Client: The target is a DUF1330 domain-containing protein.

Target sequence: MPAYLYGNIEVTRPDLYEEYRREVPALIAAHGGRYLVRGGAVSVLEGSGVPQRQVILEFPDMAHLQAFYTSPDYQRLVKIRQSASTGTLLAIEGC

Starting minibinder: SALEELEEYFEETLESLKRYFRRLRAEGRFDEKYAYDLFRRQVESLHREFVERGKVSQEEFDRLKRKYEEKFRRFIEEIR

Predicted structure:
């Protein structure tokens, strides 16, 4: 069953966030992941406010997603992302 | 435009892979076959996003693909 990493991210330090954004695609690919959404345009159908940057990744399964997230290479980038943004990251089991 | 966006994503992909494989090379973990496999998977993902969804033509995609394949090959030769 595929697994999904969902991110709702507010960028607070754009220059630092660009370091993260430029390095992370290779790591995602290295763990078998691919982008389904990477900062695409958002239309609000219900609710208030305009959502921040939305990211959705697909991995072969939860084990691959967890291996990506916990990898030393990614954990270095987590520190950069957290210093450059706020928001939520979720790991979601697919069908 | 969609073509400009595609080229931007190709450039980001190339730069991300170059940084990653330079780091692996410095750590003694570089594998040329793996590097080409990873590049190929990234190109396939872009094809799905832009060509299969009708955003750019196959011909436009193939032109950029060839450009970035050559850039990637030169990079691999540099760090080999």

Consultant: Every structure and binding outcome here comes from prediction, and none from measurement.

Client: What does Y34E do in the binder's second helix, where Y34 only grazes target A30?

Consultant: It is predicted to be tolerated, with no real change, so the starting design remains the running best. E34 finds no lasting partner. Elsewhere, binder R29 gains a salt bridge to target D73, while binder S16 loses a hydrogen bond to the backbone of target E23. The tyrosine probably contributes little.

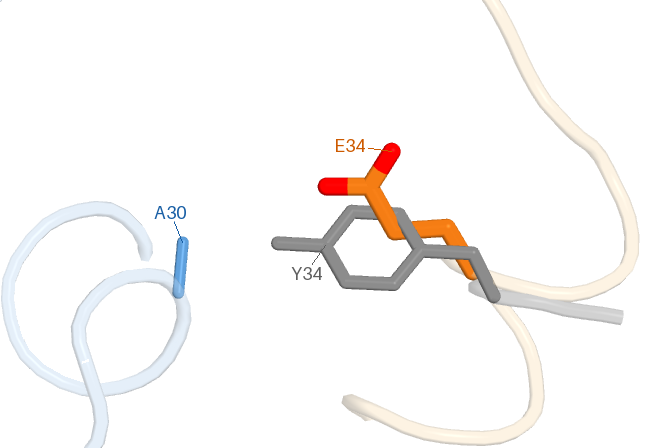
Y34E beside target A30, with the old side chain in gray, the new one in orange and target residues in blue. These views use one predicted model apiece and draw its polar contacts as dashes; some don't hold up in repeat predictions, and the text doesn't count them.

Client: And Y9E, in the first helix? That tyrosine rests against target R38.

Consultant: This substitution is predicted to be damaging and is dropped. The variant cannot be placed on the target with confidence, so its contacts are unknown. An acid might seem a natural partner for arginine, but a broad ring for R38 to lie against may matter more here.

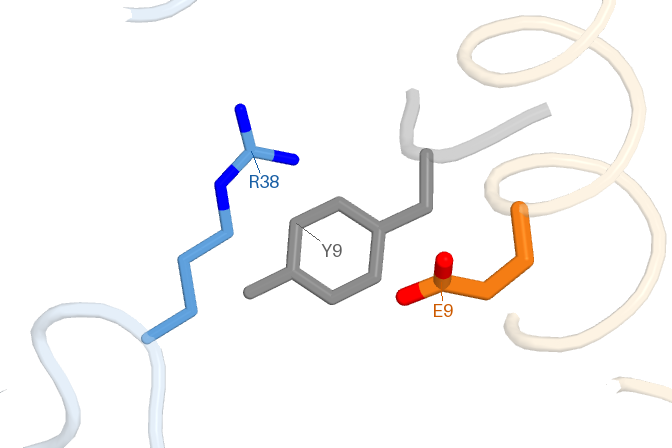
Y9E, shown with target R38.

Client: Binder R41, in the second helix, hydrogen-bonds to the backbone of target A29. How does R41Y fare?

Consultant: It is predicted to be strongly advantageous and becomes the running best. Y41 packs against target A29 and G33 and hydrogen-bonds to the backbone of G32 and G33. These loop glycines leave the main chain accessible, which likely suits a flat ring tipped with a hydroxyl. Other contacts shift too: binder E49 gains a salt bridge to target R38, and binder R23 loses one to target E23.

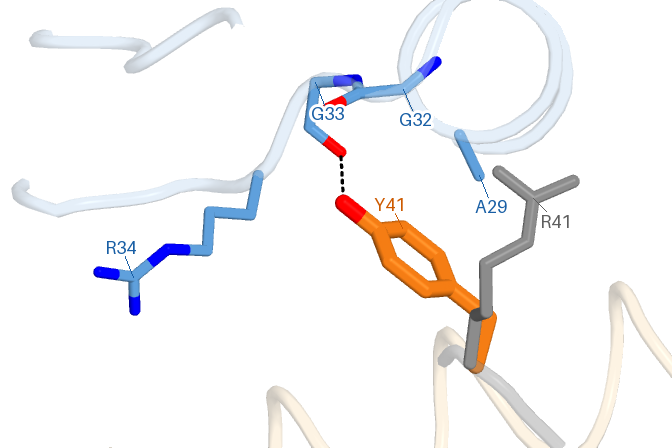
R41Y among target A29, G32, G33 and R34.

Client: Next door, binder Q42 leans on target A29. What about Q42M?

Consultant: The change is predicted to be advantageous, and it is carried forward. M42 spans P25, A26 and A29 on the target helix, a nonpolar patch that plausibly suits methionine better than a polar amide. Binder E12 also picks up a salt bridge to target R38.

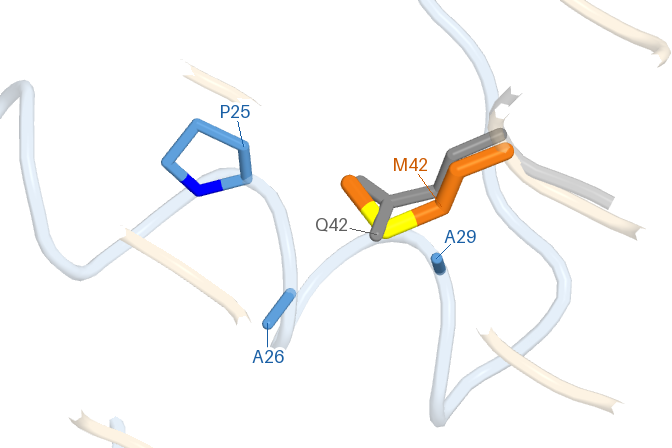
Q42M with target P25, A26 and A29.

Client: In the first helix, binder R23 forms a salt bridge with target D73 but sits near the like charge of target R76. What happens with R23Q?

Consultant: It is predicted to be severely damaging, so arginine stays. No reliable binding arrangement emerges. My inference is that attraction to the target's acidic side chains outweighs any repulsion from R76, and neutral glutamine cannot supply it.

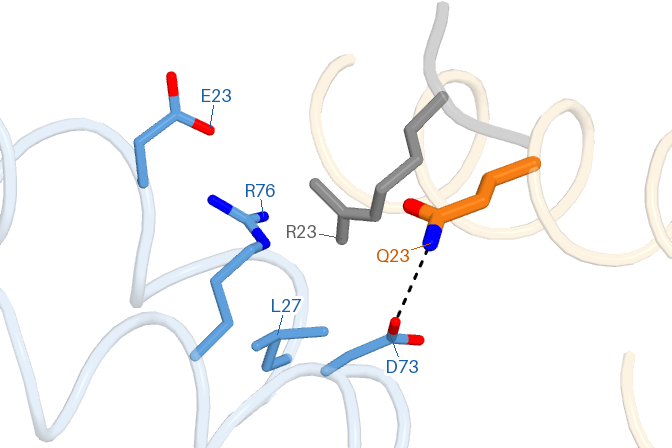
R23Q with target E23, L27, D73 and R76.

Client: Binder S16, midway along the first helix, hydrogen-bonds to the target backbone at R22, E23 and A26 and nestles against P25 and A26. What does S16L do?

Consultant: Leucine is predicted to be highly damaging there and is not kept. The binder adopts a different pose, with L16 against target V11, P14 and Y17. The helices probably approach too closely at this point to admit leucine, which also lacks serine's hydroxyl.

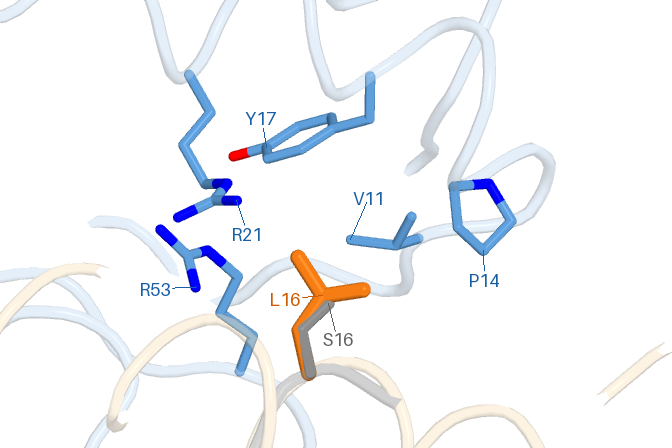
S16L with target V11, P14 and Y17, the earlier binder laid onto the variant's pose.

Client: Binder Y41 lies against target A29 and G32 and bonds to the backbone of G32 and G33. What about Y41T?

Consultant: Tyrosine stays, because the substitution is predicted to be very damaging. T41 keeps no steady hold on the target. Binder R19 also loses its salt bridge to target E23, and binder Y20 its packing against target A30. Threonine has a hydroxyl too, but is presumably too short to carry it to the loop.

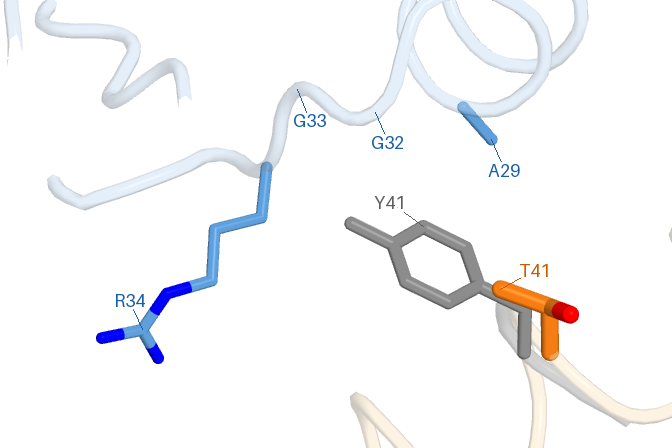
Y41T with target A29, G32, G33 and R34.

Client: Binder E12, in the first helix, makes salt bridges with target R21 and R38. How does E12Q compare?

Consultant: It is predicted to be strongly damaging, leaving the running best unchanged. Q12 merely brushes target R21, R22 and R38, and binder R19 stops packing against target R22. Glutamine is nearly the same size as glutamate, which points to the lost negative charge as the cause.

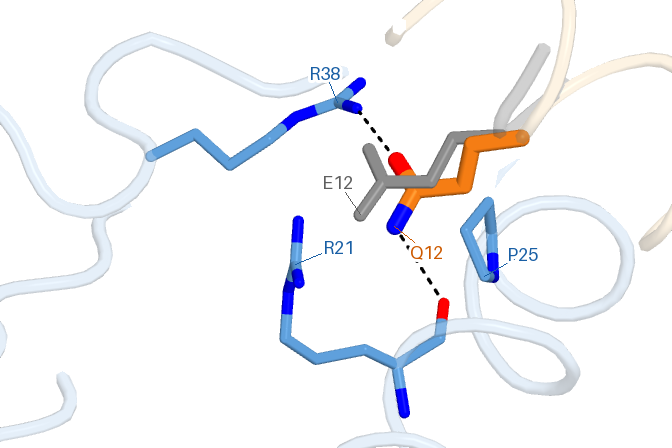
E12Q with target R21, P25 and R38.

Client: On the same helix, binder R19 packs against target R22 and E23, close to the positive charge of the first and salt-bridged to the second. And R19I?

Consultant: This one is predicted to be advantageous, and the variant takes over as the running best. I19 still packs against both residues. Removing the repulsion from R22 seems worth more than the salt bridge given up, and the carbon stems of charged side chains offer isoleucine a usable surface.

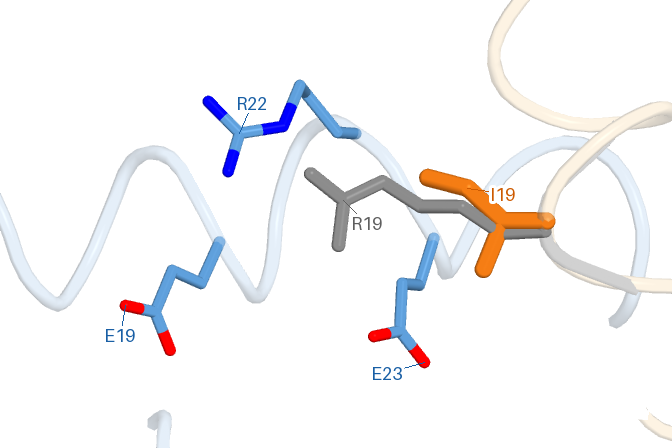
R19I beside target E19, R22 and E23.

Client: Binder E12 now touches target P25 and pairs with target R38. What does E12V give?

Consultant: A change predicted to be severely damaging, so glutamate is retained. V12 makes only glancing contact with target R21, P25 and R38. As with glutamine, the salt bridge is gone, and nonpolar contact with the proline apparently cannot replace it.

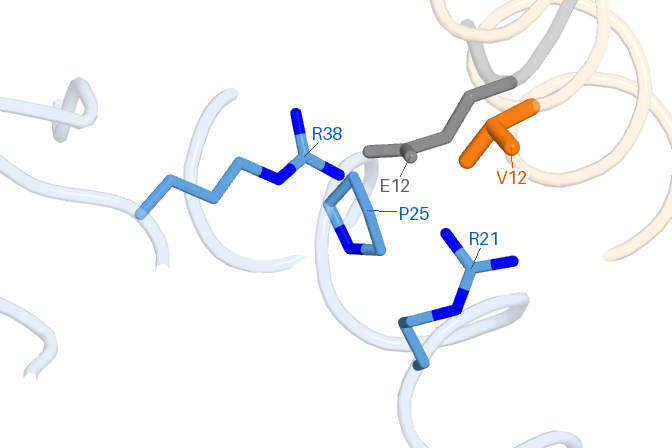
E12V with target R21, P25 and R38.

Client: What about M42A, given that binder M42 covers target P25, A26 and A29?

Consultant: Alanine is predicted to be tolerated, coming out about level, and the running best keeps methionine. A42 has no persistent target contact, while binder L17 now packs against target A26, perhaps compensating. The earlier gain from Q42M may therefore owe more to removing glutamine than to methionine's extra contacts.

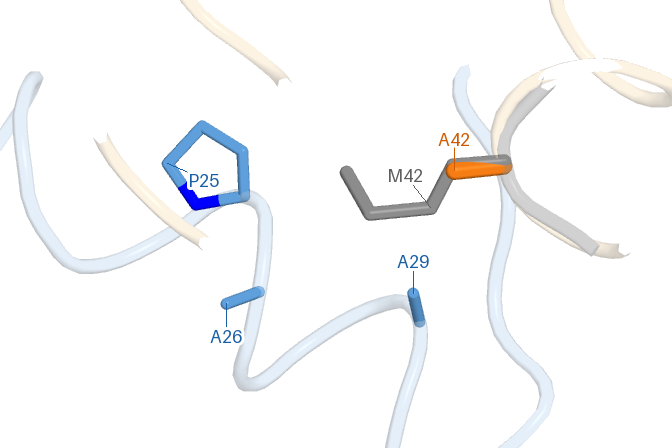
M42A with target P25, A26 and A29.

Client: And M42W, replacing that methionine on the same patch?

Consultant: Tryptophan is predicted to be highly damaging and is set aside. W42 touches target P25 and A29 but not A26. Binder L17 reaches A26 instead, and binder R29 pairs with target D73. Since alanine is acceptable, excess bulk is the likely problem: a large, rigid ring may keep the helices from seating well.

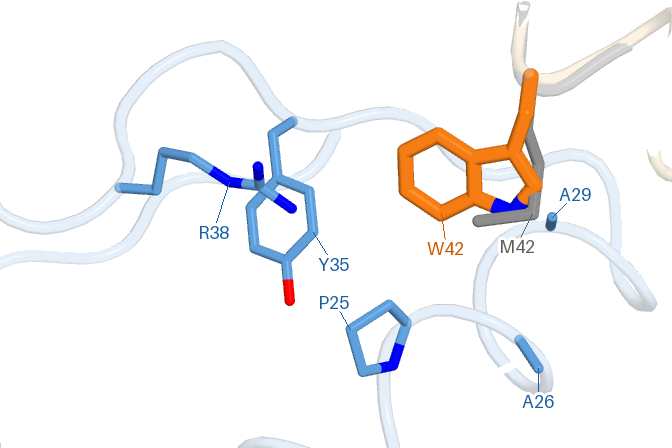
M42W with target P25, A26, A29, Y35 and R38.

Client: Binder S16 still sits against target P25 and A26, bonded to the backbone of R22, E23 and A26. What comes of S16Y?

Consultant: It is predicted to be very damaging, and serine stays. The variant has no trustworthy pose from which to read contacts. Taken with leucine, this suggests a tight space where a hydroxyl is no help if it comes on a large ring.

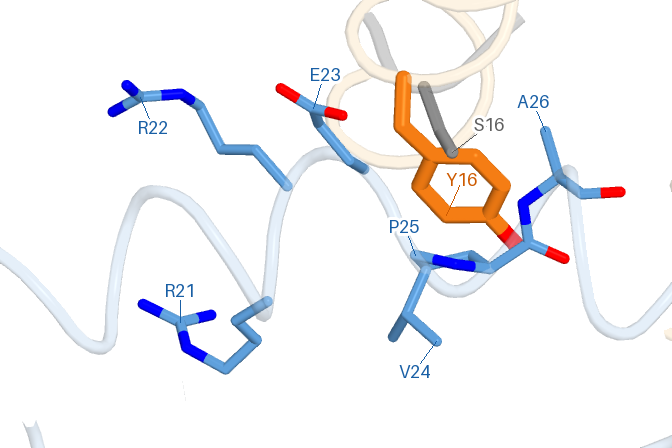
S16Y with target R21 through A26, the variant laid onto the earlier design's pose.

Client: How about Y41L? The binder's tyrosine still contacts target A29 and the G32 and G33 loop.

Consultant: Leucine is predicted to be damaging, so it is not adopted. L41 forms no stable contact with the target. Hydrophobicity alone appears insufficient, as does threonine's hydroxyl alone, whereas tyrosine combines reach, a flat face and a hydrogen-bonding tip.

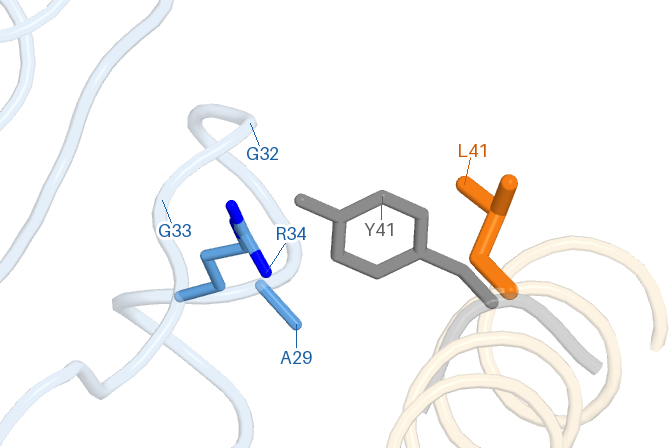
Y41L with target A29, G32, G33 and R34.

Client: Binder R29 lies in a loop and has no steady partner in the running best. What does R29Y do?

Consultant: It is predicted to be tolerated, making no appreciable difference, and is not carried forward. Y29 does not engage the target either, so this position seems peripheral, despite the salt bridge arginine makes in some variants.

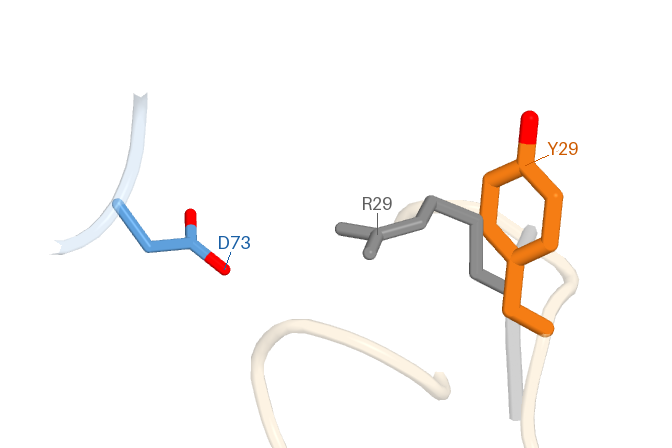
R29Y, shown with target D73.

Client: Binder T13, in the first helix, also lacks a consistent target contact. What about T13D?

Consultant: Aspartate is predicted to be advantageous and joins the running best. D13 forms a salt bridge with target R38, and binder Y9 gains a hydrogen bond to that arginine's backbone. A second acid beside binder E12 probably helps secure R38, at no cost to an existing contact.

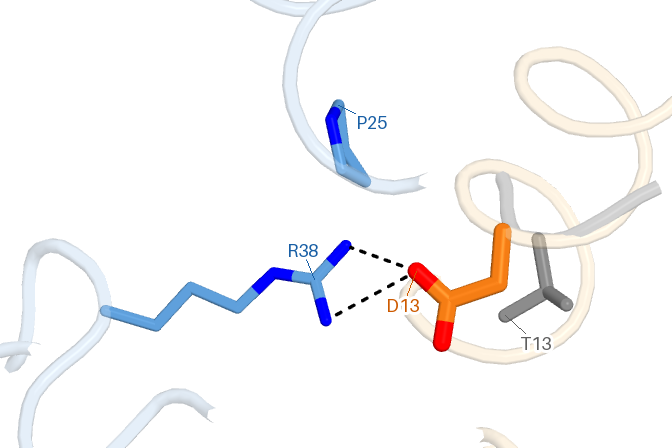
T13D with target P25 and R38.

Client: Binder I19 rests on target R22 and E23. How does I19W turn out?

Consultant: It is predicted to be damaging, so isoleucine remains. W19 packs against target E23 and L27, leaving R22, and binder R23 loses a salt bridge to target E23 that is present in the running best. The larger ring may intrude on that neighboring charge pair.

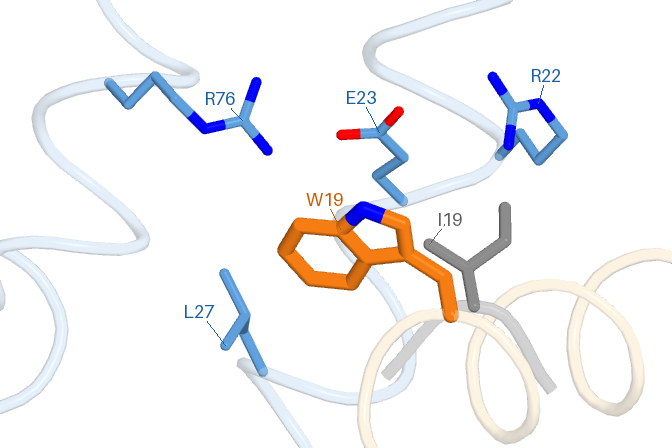
I19W with target R22, E23, L27 and R76.

Client: Binder Y9 now both packs against target R38 and hydrogen-bonds to its backbone. What happens with Y9F?

Consultant: The substitution is predicted to be tolerated, with neither gain nor loss, and tyrosine is kept. F9 preserves the packing without the hydrogen bond. Alongside Y9E, this suggests that the ring matters more than the hydroxyl.

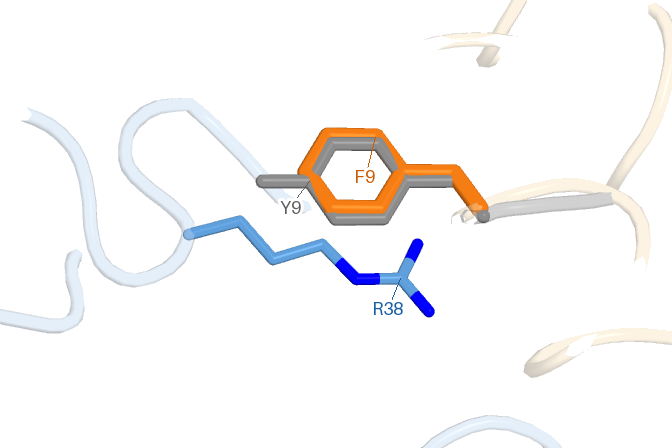
Y9F beside target R38.

Client: And E15Q? In the first helix, binder E15 lies against target R22.

Consultant: Glutamine is predicted to be tolerated, an essentially neutral change, so the running best stands. Q15 only skims R22. Unlike binder E12, E15 has no salt bridge to lose, which may explain why its charge is dispensable.

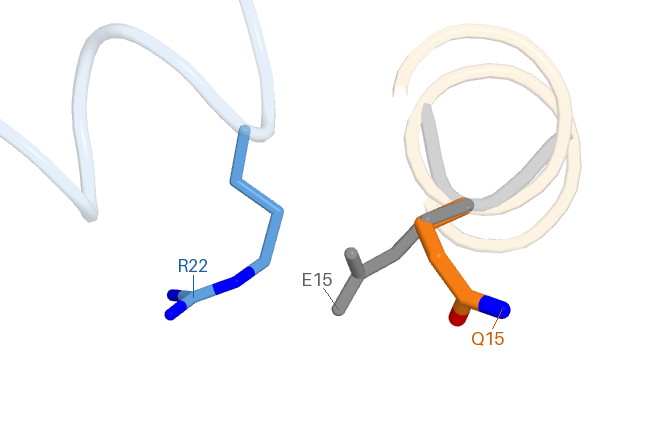
E15Q beside target R22.

Client: Which design comes out best overall?

Consultant: The one carrying T13D/R19I/R41Y/Q42M. Together these substitutions are predicted to be strongly advantageous over the start, and the interface is modelled with confidence.

Its sequence is: SALEELEEYFEEDLESLKIYFRRLRAEGRFDEKYAYDLFRYMVESLHREFVERGKVSQEEFDRLKRKYEEKFRRFIEEIR

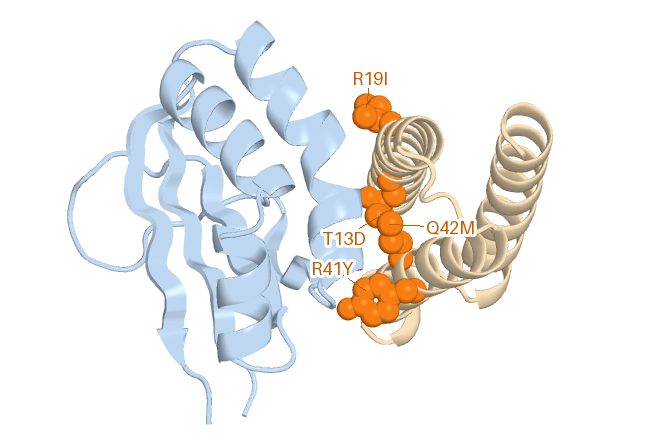
The whole final complex, with the target in pale blue, the binder in pale orange and the T13D/R19I/R41Y/Q42M side chains as orange spheres.

Client: So what does this target want from a binder?

Consultant: The predictions favor a close, largely nonpolar fit over the target helix around P25, A26 and A29, with matching charges on either side. At the center they favor a small serine at binder position 16, bonded to the target backbone, and a tyrosine at 41 that reaches the target's glycine loop. Modest nonpolar side chains suit the flanks: isoleucine at 19, and methionine or alanine at 42. Binder Y20 and L38 also pack on this target helix, though no variant tests them.

On one side, acids at binder positions 12 and 13 meet target R38, with E12 also reaching target R21, and an aromatic ring at 9 rests against R38. On the other, binder R23 pairs with target E23 and D73. Binder positions 15, 29 and 34 look more forgiving, on the evidence of one substitution each.

The predictions argue against larger side chains at 16, tryptophan at 19 or 42, shorter side chains at 41, an acid in place of the ring at 9, and removing the charge at 12 or 23.